# Reshaping a minibinder against a bacterial four helix bundle protein

The starting design is a 74-residue minibinder whose two helices, joined by a short loop, lie against its target, a bacterial four helix bundle protein.

Target: MESGFKELKVYILAYKLAMEIYNLSKSFPKEEKYALTDQIRRSSRSVCANIAEGYRKRLYPKHFVSKMSDSDCECSETLVWLDFSRDCEYLTSSKYQELCQQYSEVGRMLGFLINNPEKFAPRK

Starting design: SEETRALRAELAELQEDLAEWKERLAEQEQAFEAAAARGISESTRQAFENNIEKIKNRVRYYKEEIEEVERKLQ

Structure prediction before any mutation:
């Protein structure tokens, strides 16, 4: 029943946010289907995938940090798409602010992992 | 040797990662141009520029890692 990366707080939050992005983007205009909608769904899901990959490589701190850095970049990209969504008026101001705050928290948690890989390495 | 085989596997993975981030850079630059043409706020323009710089840093990182592994294979 157990998968180690699924118990990480950063993964749980990132996954919840990716699902929220999926649900909200259902209401985006059809002309965005292969543009903004696709872009924001891909980047938000990649945050999750990179965390999972980094965790599975935690025996190798350099690889762990590299994948968490990739995840941080995808988190930043998702914030770009949220700003664009706000400018296009696809999100209410309240929802935009909530998502940005939660993705900023994901970024802070990723920063902690990047700066403290030894705390997640398996020890003998 | 087992070390040589491991280095070649690492190189292949790094090259795949570099290719992916180079493609992402091109995609993000094209998206920025398209968004600017549609009219975006200054804060969104800055967010695009900051993210493009982050992607360039990932590209630079993988280029440097590839060079290091290539030196070990010589």
């Amino acid at each position: 029943m157990e998968s180690g990366f699924k118990e990480l707080k950063v993964y749980i939050l990132a996954y919840k946010l990716a699902m929220e992005i999926y649900n909200l983007s259902k209401s985006f205009p059809k002309e965005e289907k292969y543009a903004l909608t696709d872009q924001i769904r891909r980047s938000s899901r990649s945050v999750c995938a990179n965390i999972a990959e980094g965790y599975r490589k935690r025996l190798y701190p350099k690889h762990f940090v590299s994948k968490m850095s990739d995840s941080d970049c995808e988190c930043s990209e998702t914030l770009v798409w949220l700003d664009f969504s706000r400018d296009c008026e696809y999100l209410t101001s309240s929802k935009y602010q909530e998502l940005c705050q939660q993705y900023s928290e994901v970024g802070r948690m990723l920063g902690f992992l990047i700066n403290n890989p030894e705390k997640f390495a398996p020890r003998k | 040797s087992e070390e040589t085989r491991a280095l070649r596997a690492e190189l292949a993975e790094l090259q795949e990662d570099l290719a992916e981030w180079k493609e992402r850079l091109a995609e993000q630059e094209q998206a920025f141009e398209a968004a600017a043409a549609r009219g975006i706020s200054e804060s969104t323009r800055q967010a695009f520029e900051n993210n493009i710089e982050k992607i360039k840093n990932r590209v630079r990182y993988y280029k440097e890692e590839i060079e290091e592994v290539e030196r070990k294979l010589q």

Near the loop, the binder covers target V80, W81 and F84. Farther along, it meets acidic target residues, including D70 and E74, and then several lysines. All structures and outcomes here are computed rather than measured, so real binding may differ. Each candidate is compared with the incumbent, the best design so far.

## R to M at position 24

What does this substitution do to the strength of the complex?

Prediction: It weakens it greatly. Binder R24, on the first helix, forms salt bridges with target E74 and E77 despite lying against positively charged R42. With methionine, no reliable pose emerges. A long hydrophobic side chain may suit these charged surroundings poorly.

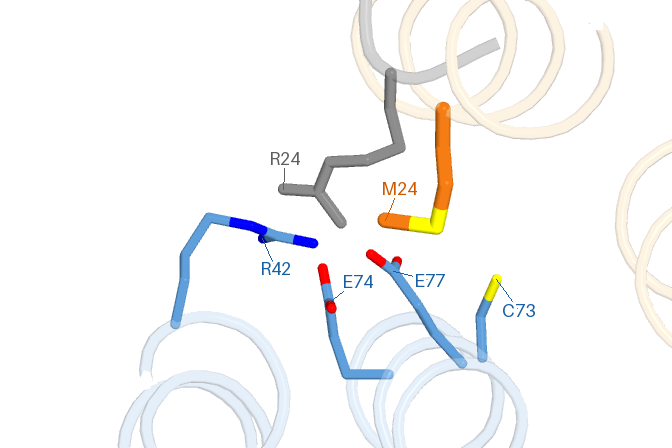
R to M at position 24, with the old side chain gray, the new one orange, and target R42, E74 and E77 blue. These views use one predicted model apiece and draw its polar contacts as dashes; a bond that most other predictions lack is treated as absent in the text.

## Q to M at position 28

Is this substitution an upgrade?

Prediction: Yes, an upgrade. Glutamine only grazes the target, whereas methionine rests against its E77 and W81. Better nonpolar packing plausibly outweighs the contacts lost elsewhere, including binder A31 against target W81. This candidate becomes the incumbent.

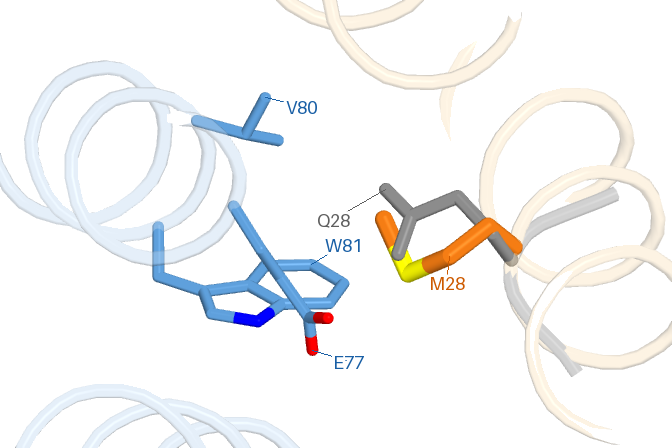
Q to M at position 28, with target E77, V80 and W81.

## R to V at position 38 and K to R at position 54

Would this pair be worth keeping for binding purposes?

Prediction: No, binding declines. Valine loses R38's light contact with target F84 and C88. Binder R54 retains the salt bridge to target D72 but stops leaning on S76. This candidate cannot separate the two effects.

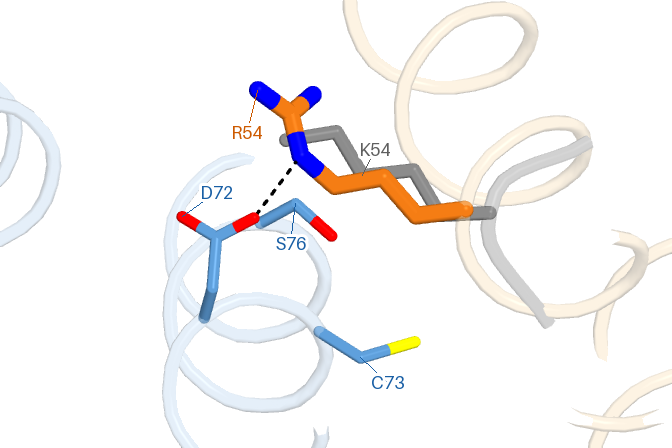
K to R at position 54, with target D72, C73 and S76.

## I to A at position 40

How does this substitution affect the strength of the complex?

Prediction: Nothing notable happens. Neither side chain at this loop position touches the target consistently in this comparison, while binder T44 and F48 gain contact with target F84. The incumbent keeps I40.

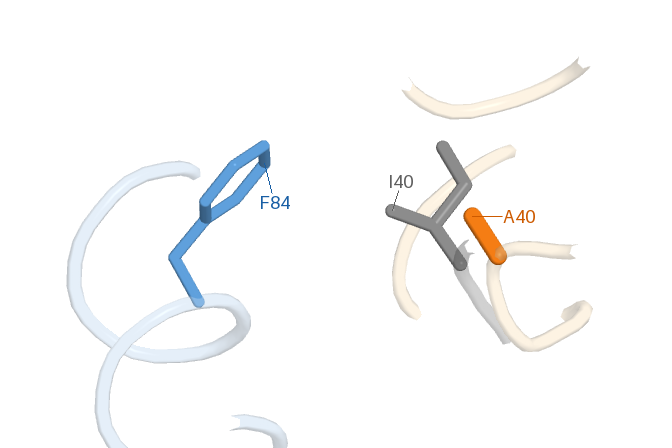
I to A at position 40, with target F84.

## R to F at position 24

Is phenylalanine here an upgrade?

Prediction: No, a large downgrade. The incumbent's arginine pairs with target E77, while this candidate has no dependable pose. As with methionine, hydrophobic bulk among charged residues is a likely cause.

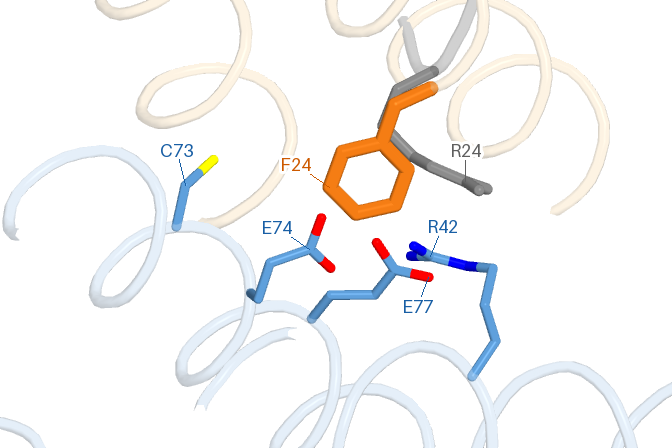
R to F at position 24, laid onto the earlier pose, with target R42, E74 and E77.

## R to M at position 38 and Y to L at position 62

Would binding benefit from adopting this pair?

Prediction: No, it declines sharply. Position 38 stays in marginal contact, but leucine cannot make the tyrosine's hydrogen bonds to target S66 and D70. Binder I55 and Y61 also lose packing. The missing hydroxyl is a plausible cause, though neither substitution is isolated.

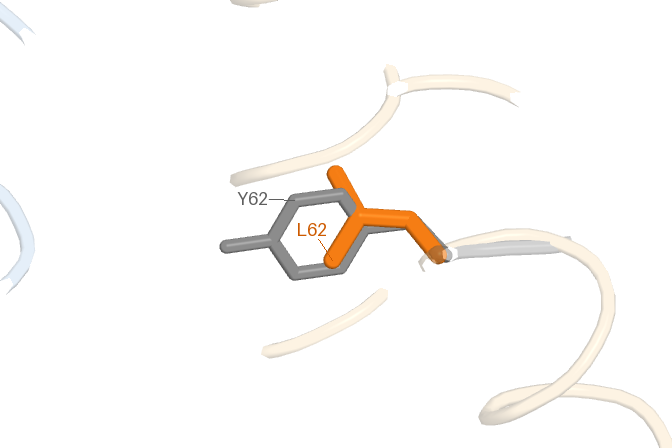
Y to L at position 62, with the old binder laid onto the new pose.

## S to D at position 43 and N to D at position 50

What do these substitutions do to the strength of the complex?

Prediction: They strengthen it. At position 43, a hydrogen bond to target R86 becomes a salt bridge, while binder D50 makes no lasting contact. The charge pairing may explain the gain, but the result belongs to both substitutions, and both are carried forward.

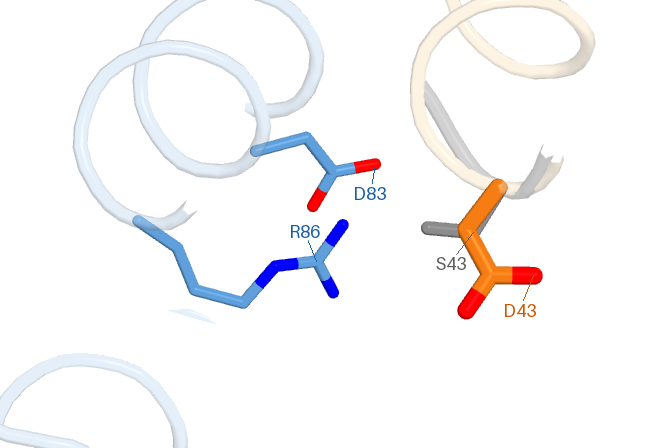
S to D at position 43, with target D83 and R86.

## N to L at position 51

Is leucine here an upgrade?

Prediction: No, more of a sidegrade. Leucine gives up hydrogen bonds to target S76 and the C73 backbone, but fits against S76, E77 and V80. That packing, plus a new hydrogen bond from binder K54 to target S76, may compensate. The incumbent stays.

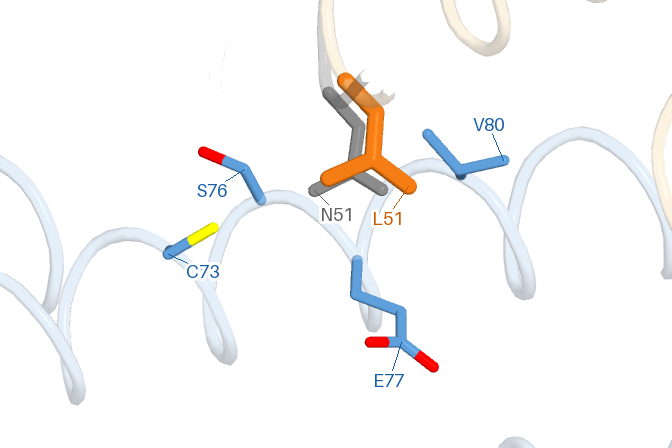
N to L at position 51, with target C73, S76, E77 and V80.

## N to Q at position 51

If glutamine were adopted, would it be worth keeping?

Prediction: Yes, binding improves. Glutamine preserves asparagine's hydrogen bonds, adds one to the backbone of target E77 and gains packing against S76. Its extra methylene seems to bring the amide within reach of more partners. This candidate becomes the incumbent.

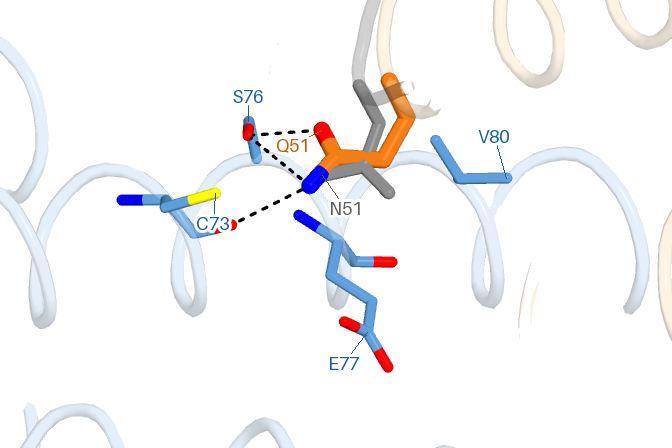
N to Q at position 51, with target C73, S76, E77 and V80.

## R to A at position 24

What does alanine here do to the strength of the complex?

Prediction: Nothing notable. In this incumbent, R24 has no salt bridge and lies against the like charge of target R42, so alanine removes both packing and probable repulsion. The methionine and phenylalanine results may therefore reflect unwelcome bulk, although those candidates also replace an arginine that still has an acidic partner. R24 stays.

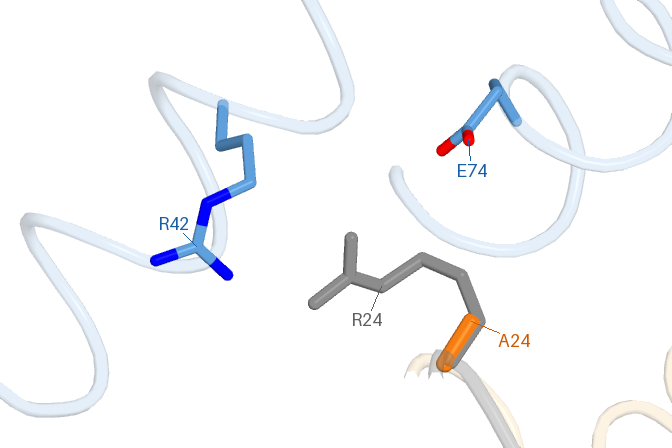
R to A at position 24, with target R42 and E74.

## I to L at position 55 and Y to M at position 62

Is this pair an upgrade?

Prediction: No, a downgrade. Neither new side chain holds on to the target. Binder I55 has little contact to lose, but Y62's hydrogen bonds to target S66 and D70 disappear, as does the salt bridge from binder D17 to target K67. Suspicion again falls on losing the tyrosine, without proof.

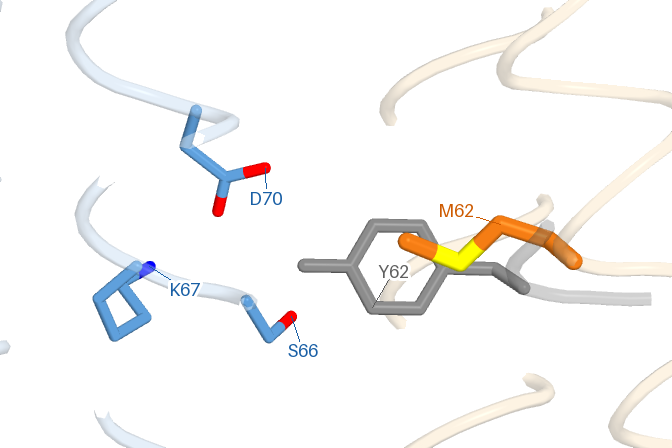
Y to M at position 62, with target S66, K67 and D70.

## W to Y at position 21 and I to W at position 55

Would these substitutions be worth keeping for binding?

Prediction: Not especially; binding barely changes. Binder Y21 keeps the hydrogen bond to target D70 but loses contact with C73 and E74. Binder W55 covers those two residues and hydrogen-bonds to target E77, so one tryptophan appears to stand in for the other. Neither substitution is kept.

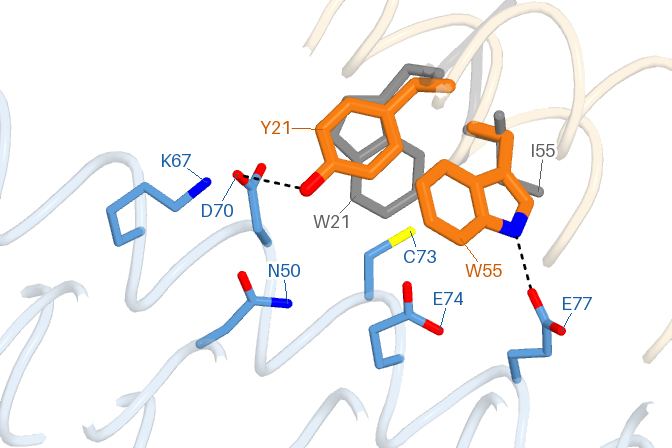
W to Y at position 21 and I to W at position 55, with target D70, C73, E74 and E77.

## K to L at position 54

What happens to the strength of the complex with leucine here?

Prediction: Very little. The salt bridge to target D72 disappears, and leucine only brushes C73 and S76. This suggests the bridge adds little, perhaps because water competes for both charges. The incumbent stands.

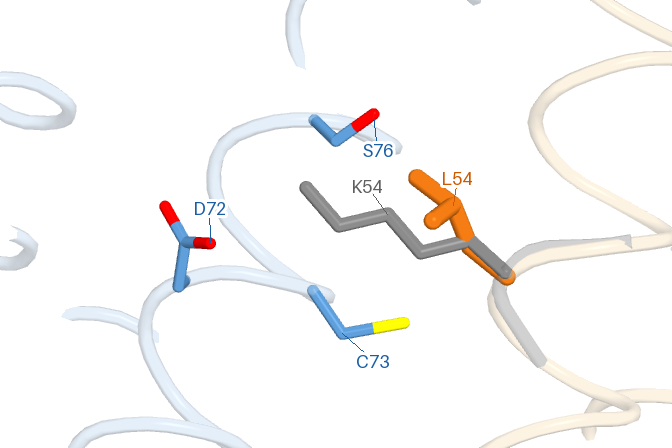
K to L at position 54, with target D72, C73 and S76.

## R to Y at position 58

Does this substitution amount to an upgrade?

Prediction: No, a downgrade. Arginine pairs with target D70, hydrogen-bonds to the side chain and backbone of S66, and lies across S69 and C73. Tyrosine retains only the S69 contact, and binder E13 and D17 lose their salt bridges too. A neutral ring apparently cannot replace arginine's charge and multiple hydrogen bond donors.

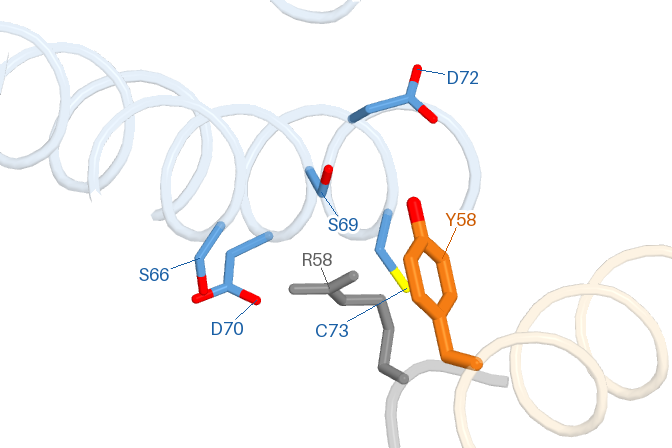
R to Y at position 58, with target S66, S69, D70 and C73.

## K to R at position 54

Would this substitution be worth keeping on its own?

Prediction: Not especially; binding hardly moves. Arginine keeps the charge yet loses the bridge to target D72, again at little cost. This hints that valine at position 38 drives the earlier pair's decline, though the incumbent has since changed. K54 remains.

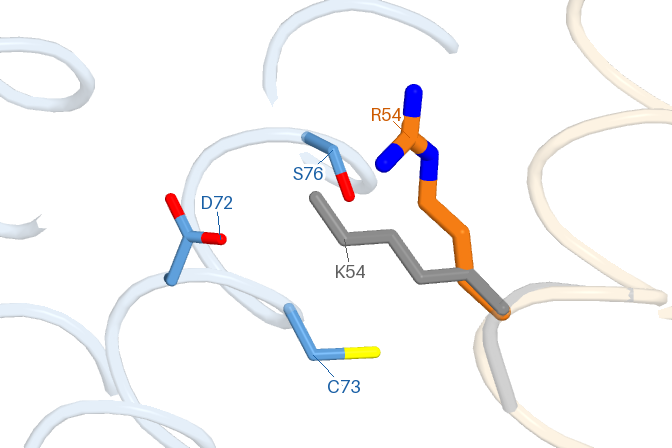
K to R at position 54, with target D72, C73 and S76.

## E to Q at position 13

What does this substitution do to the strength of the complex?

Prediction: Nothing notable. Binder E13 forms a salt bridge with target K57 but sits close to negatively charged E53. Neutral glutamine loses both attraction and repulsion, which may cancel. The incumbent is unchanged.

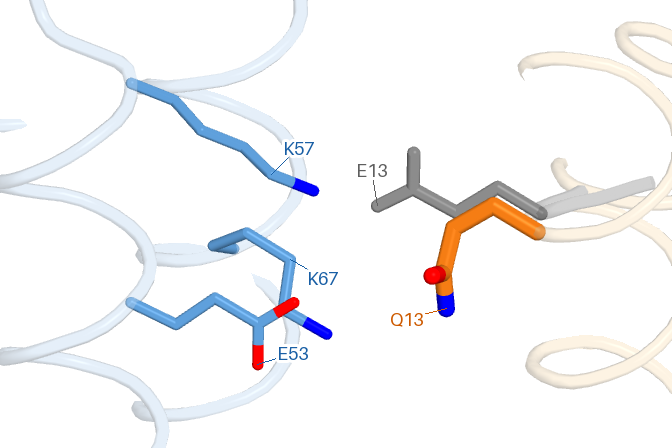
E to Q at position 13, with target E53, K57 and K67.

## What does this target want from a binder?

The best design carries Q to M at position 28, S to D at position 43, N to D at position 50 and N to Q at position 51. Its interface is confidently modelled, and it is predicted to bind far better than the start.

Final design: SEETRALRAELAELQEDLAEWKERLAEMEQAFEAAAARGISEDTRQAFEDQIEKIKNRVRYYKEEIEEVERKLQ

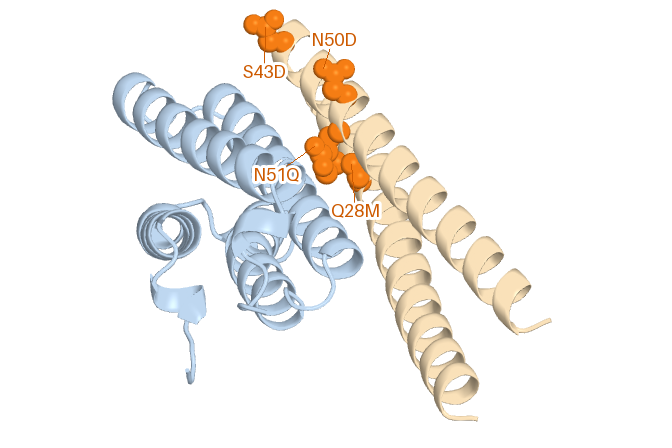
The final complex, with the target pale blue, the binder pale orange and side chains that differ from the start as orange spheres.

The predictions favor nonpolar cover for target V80, W81 and F84, supplied by binder M28, F48 and their neighbors. At binder position 51, they favor glutamine, whose amide reaches the target's backbone. Around target S66 and D70, they favor hydrogen bond donors: arginine at 58 and probably tyrosine at 62, with aromatic W21 alongside. Aspartates at 43 and 50 help as a pair, plausibly through target R86.

Binder positions 13, 40 and 54 tolerate the single substitutions tried, so a modelled salt bridge is not always an important one. The predictions argue against bulky hydrophobic residues at 24, tyrosine at 58 and, less certainly, nonpolar replacements at 38 and 62.